# Tuning a minibinder against epoxyqueuosine reductase QueH

The starting design is a 74-residue minibinder that rests its first and third helices on the target, epoxyqueuosine reductase QueH from Chloroflexota.

Target sequence: MSILLHCCCGPCTAYVVGWLREHDHEITGFWYNPNIHPFTEHQKRLESMQALAKGMSLPLMIAEGYEMVDYFRVVVGHEGVRCPECYRLRLERTARVAGEKGFRVFSTTLLISPYQDQGLIREMGERAGRENGVEFYHQDFRHGFRESQRVSRELGLYHQRYCGCLYSEWERYGVTTQVQSSVVHGSRLANGKGTKGRRHKGTEARRLKAEPRT

Starting binder: GIDEFIKKLVKAFKKKAPGLNDEEIDKFVKKQVKKYFKENGDDDDEDKEKTKRKAKRFIYMMPAFFYVFIEKNN

Binder helix 1 follows the target helix bearing R150, E154 and L155. Helix 3 sets F65 among target P11, A14, V151 and L155, while binder R57 pairs with target E22. All structures and binding effects described here, however believable, are computed rather than measured.

Each step mutates the baseline, the best binder so far.

## Step 1

What follows from P to L at position 63, A to G at 64 and K to Q at 72?

Result: The variant is predicted to bind better and becomes the baseline. Binder K72 only grazes target L157, whereas Q72 hydrogen-bonds to target S48 and the Y158 backbone. Binder L63 gains contact with target G55, while G64 makes little contact. Removing proline may also steady helix 3, but no mutation's share is isolated.

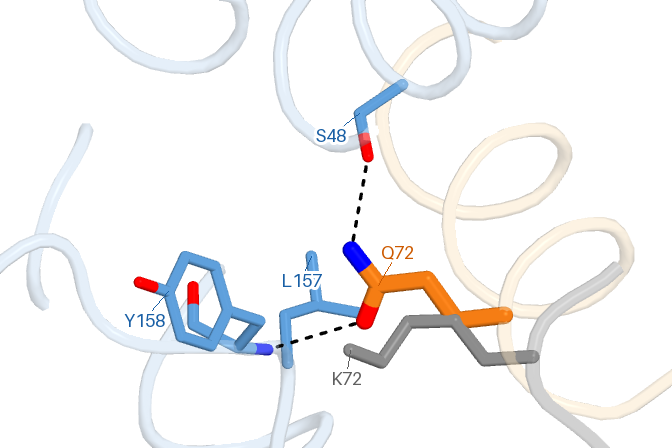
K to Q at 72 near target S48, L157 and Y158, with the old binder overlaid on the new pose (old side chain gray, new orange, target blue). These views use one predicted model apiece and draw its polar contacts as dashes; some don't hold up in repeat predictions, and the text doesn't count them.

## Step 2

How do F to Y at position 69 and E to L at 71 fare?

Result: The pair is predicted to be tolerated, and the baseline stays. Position 69 still meets target L155 and L157, and position 71 still meets target E47 and A51. Removing the like charge beside E47 brings no evident gain.

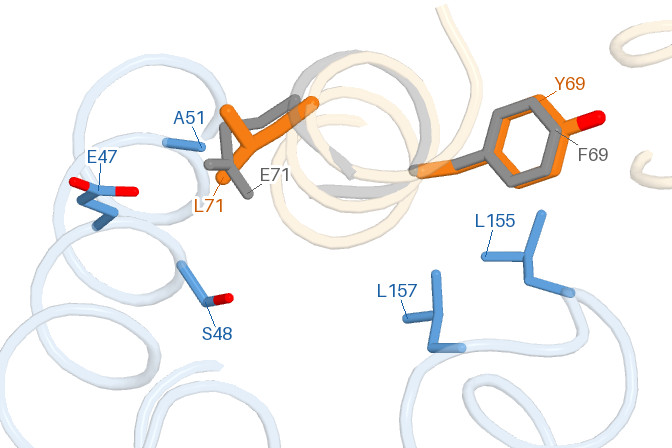
E to L at 71 and F to Y at 69, with target E47, A51, L155 and L157.

## Step 3

What about G to A at position 64 with Y to R at 67?

Result: This variant underperforms in silico. Binder A64 touches target M56, but R67 lacks the tyrosine's contact with target K54, and binder D22 loses its salt bridge to that lysine. A positive side chain may be unwelcome there.

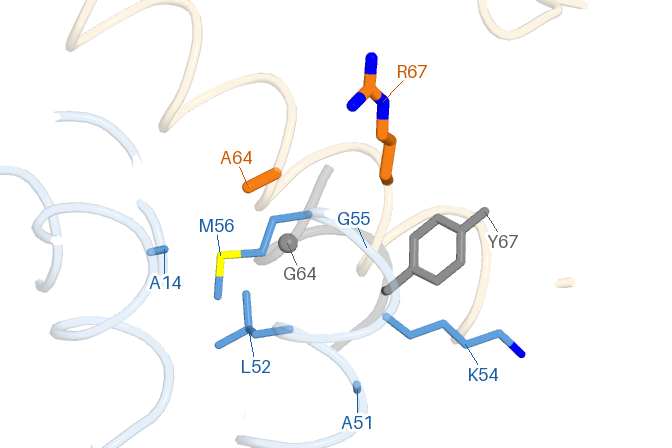
G to A at 64 and Y to R at 67, with target K54, G55 and M56.

## Step 4

What do V to A at position 10, L to M at 20 and Y to W at 60 do?

Result: The modelled interface deteriorates sharply. In helix 1, alanine loses valine's contacts with target E154 and L155. Binder W60 adds contact with target R21, and loop position 20 stays uninvolved. Binder D3 and I6 also lose their partners, suggesting that helix 1 loosens.

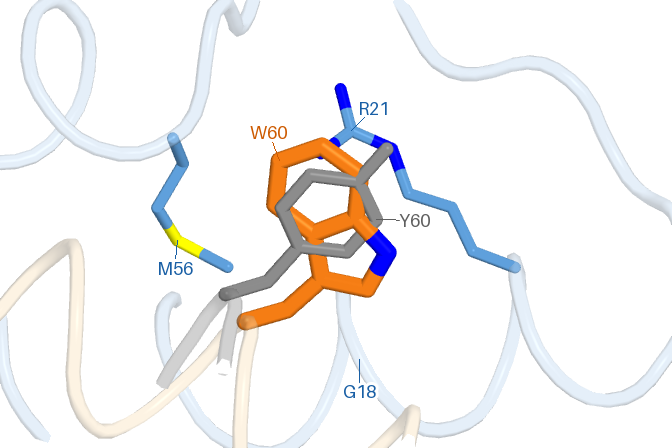
Y to W at 60, with target G18, R21 and M56.

## Step 5

How does the design respond to K to R at position 7 and M to R at 61?

Result: It is predicted to bind far more weakly. In the baseline, binder K7 lies against target E154 and binder M61 against target E147. The variant cannot be placed reliably, so no new contacts explain the loss.

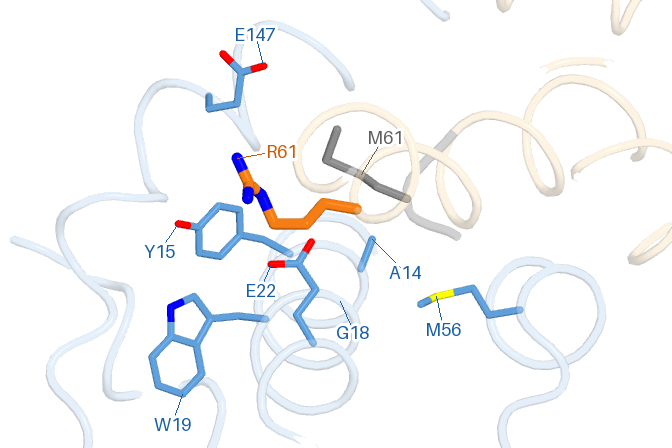
M to R at 61, with target A14, Y15 and E147.

## Step 6

What comes of D to S at position 22, L to Q at 63 and E to D at 71?

Result: The combination is predicted to bind worse. Binder S22, in helix 2, gives up the salt bridge to target K54, and the shorter D71 no longer reaches target E47. A new hydrogen bond from binder Q63 to the target's G55 backbone apparently does not compensate.

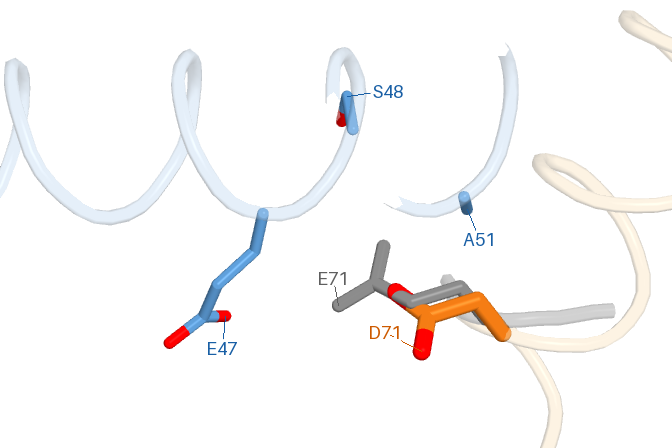
E to D at 71, with target E47, S48 and A51.

## Step 7

What happens with F to H at position 65 and E to D at 71?

Result: The pair is predicted to be highly damaging. Baseline F65 nestles among target P11, A14, V151, L155 and L157, while the variant has no dependable pose. Polar histidine plausibly suits this greasy pocket poorly, though binder D71 may contribute.

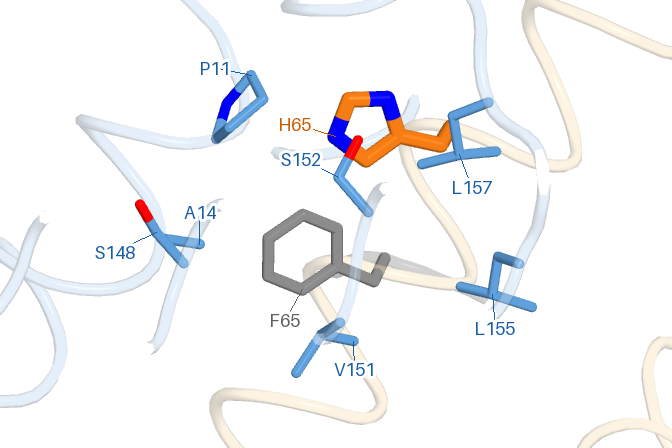
F to H at 65, overlaid on the earlier design's pose, with target P11, A14, V151 and L155.

## Step 8

What is the effect of K to E at position 54 and M to L at 61?

Result: The variant greatly underperforms in silico, and its placement is uncertain. Binder K54 only brushes target E22, but glutamate there could repel it. Alternatively, branched leucine may fit against target E147 less well than flexible methionine.

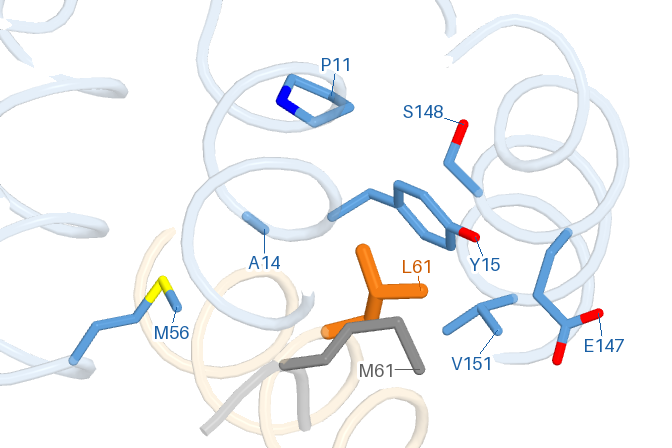
M to L at 61, with target A14, Y15, E147 and V151.

## Step 9

Where do Y to D at position 60 and E to H at 71 lead?

Result: The modelled interface improves, and both mutations enter the baseline. Position 60 trades contact with target M56 for a salt bridge to target R21. Binder H71 still touches target E47 and A51, without glutamate's negative charge. Removing that charge shows no gain in step 2, so the salt bridge may matter more, although neither mutation is tested alone.

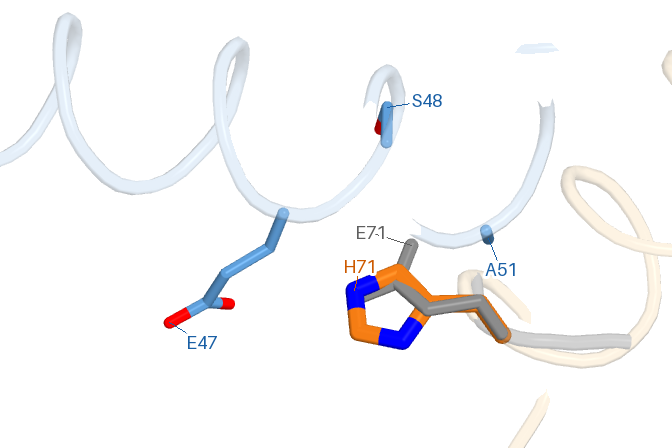
E to H at 71, with target E47, S48 and A51.

## Step 10

How do K to R at position 7 and F to L at 65 compare with the baseline?

Result: Predicted binding is about unchanged, so neither is kept. Binder R7 retains contact with target E154. Binder L65 holds target P11, A14 and V151, gaining L52 but losing S152, L155 and L157. Set beside histidine, this suggests that hydrophobicity matters more than a ring.

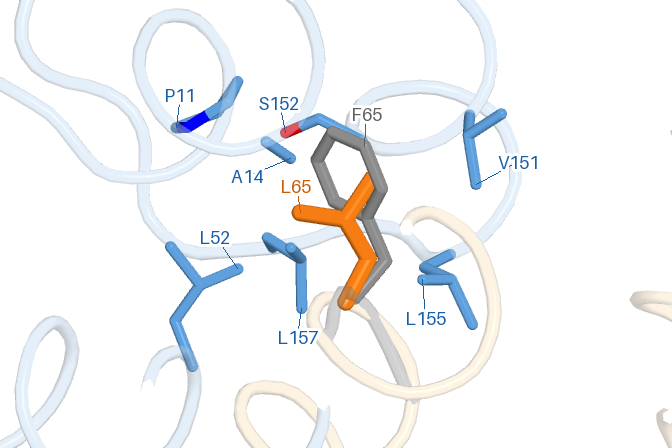
F to L at 65, with target P11, A14, L52 and V151.

## Step 11

What follows from K to L at position 16, R to I at 57 and D to Q at 60?

Result: This design is predicted to bind much worse. Binder I57 adds contact with target Y15 and W19 but forfeits salt bridges to E22 and E147. Binder Q60 swaps the bridge to target R21 for hydrogen bonds, and position 16 stays off the interface. Neutral contacts seem a poor substitute for these charge pairs.

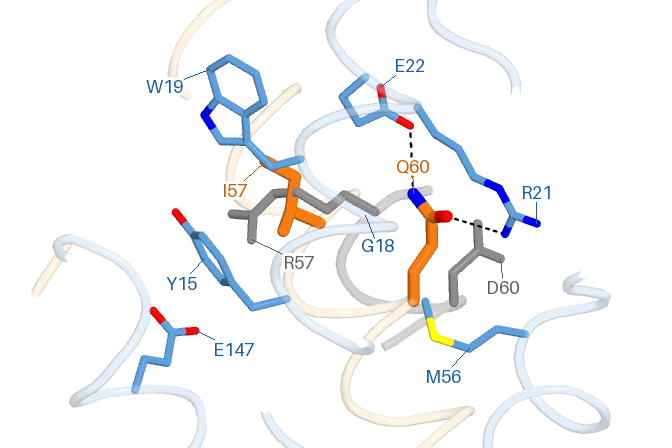
R to I at 57 and D to Q at 60, with target Y15, W19, R21, E22 and E147.

## Step 12

What if K to E at position 35 accompanies D to Q at 60?

Result: The modelled interface deteriorates markedly. Binder Q60 scarcely reaches target R21, losing the salt bridge, while E35 in helix 2 newly touches target R150. Either mutation could be responsible.

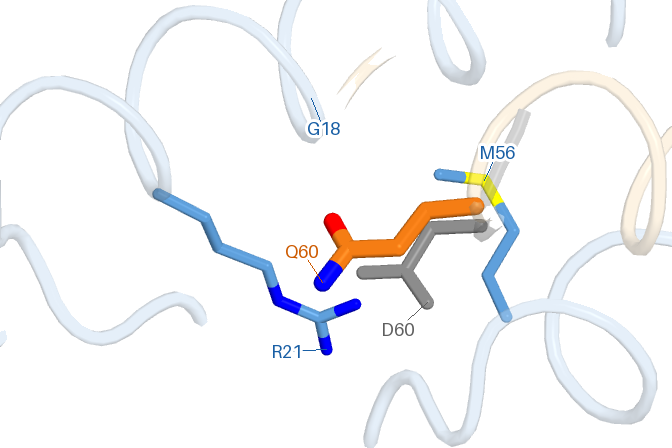
D to Q at 60, with target G18, R21 and M56.

## Step 13

How does K to E at position 35 combine with F to L at 65 and F to Y at 69?

Result: Much weaker binding is predicted. Binder L65 and Y69 keep broadly similar neighbours, and E35 again meets target R150. Helix 1 loses its salt bridge to that arginine and its packing against target E154. Since binder L65 and Y69 each appear in tolerated variants, suspicion falls on E35, though a combined effect is possible.

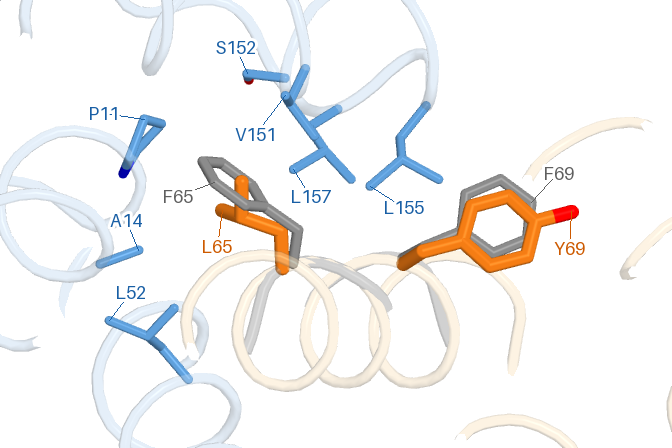
F to L at 65 and F to Y at 69, with target P11, V151, L155 and L157.

## Step 14

What do F to D at position 69 and Q to Y at 72 bring?

Result: They are predicted to be damaging. Binder D69 still touches target L155 and L157, probably an awkward setting for a charge. Binder Y72 leans on target E47 and A51, abandoning glutamine's hydrogen bonds to target S48 and Y158.

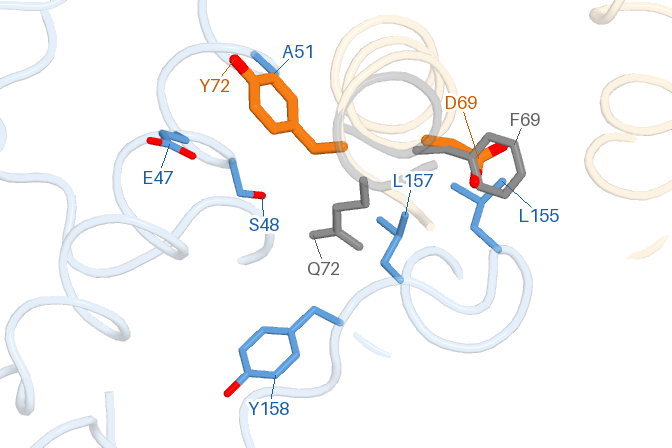
Q to Y at 72 and F to D at 69, with target E47, S48, L155, L157 and Y158.

## Step 15

What about Y to F at position 36, K to R at 56 and Y to G at 67?

Result: The variant underperforms by a wide margin in silico. Positions 36 and 56 have no stable target contact before or after. Glycine removes the ring lying on target K54 and G55 and may destabilize helix 3, while helix 1 also loses contacts.

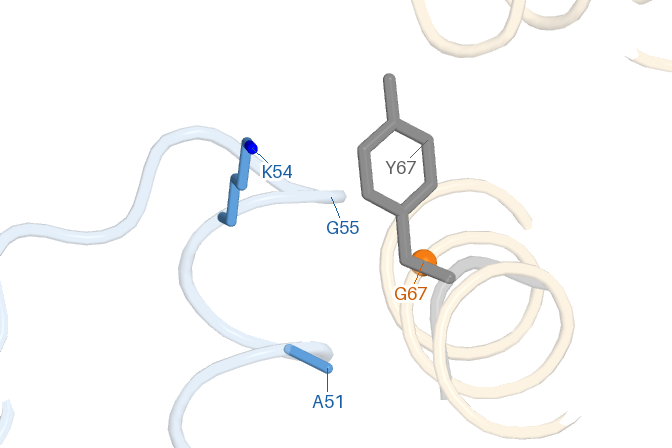
Y to G at 67, with target A51, K54 and G55.

## What this target wants

The best design comes from step 9 and carries L63, G64 and Q72 from step 1, plus D60 and H71. It is predicted to bind far better than the start.

Final binder: GIDEFIKKLVKAFKKKAPGLNDEEIDKFVKKQVKKYFKENGDDDDEDKEKTKRKAKRFIDMMLGFFYVFIHQNN

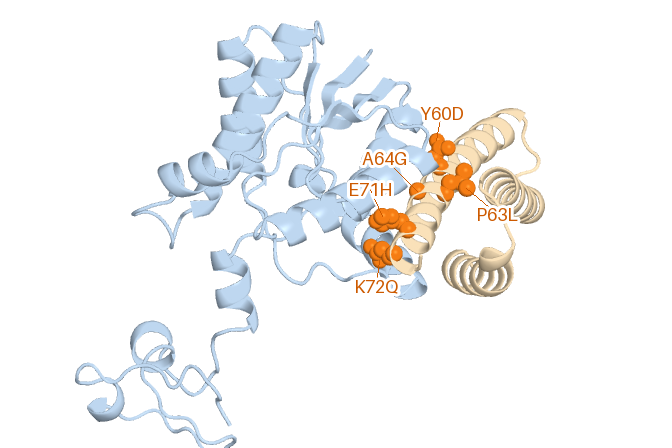
The final complex, with the target pale blue, the binder pale orange and side chains that differ from the start as orange spheres.

The predictions favor a hydrophobic centre on binder helix 3: phenylalanine or leucine at 65, an aromatic at 69 against target L155 and L157, and tyrosine at 67. Around it they favor matched polar partners, with binder R57 bridging target E22 and E147, binder D60 facing target R21, binder D22 facing target K54, and binder Q72 bonding to target S48 and Y158. Helix 1 appears to add support through D3 and V10.

Because the mutations come in groups, the cautions are inferences. The predictions favor keeping binder M61 and avoiding histidine at 65, a negative charge at 35 or 69, much smaller side chains at 10 or 67, and neutral replacements for the salt bridges.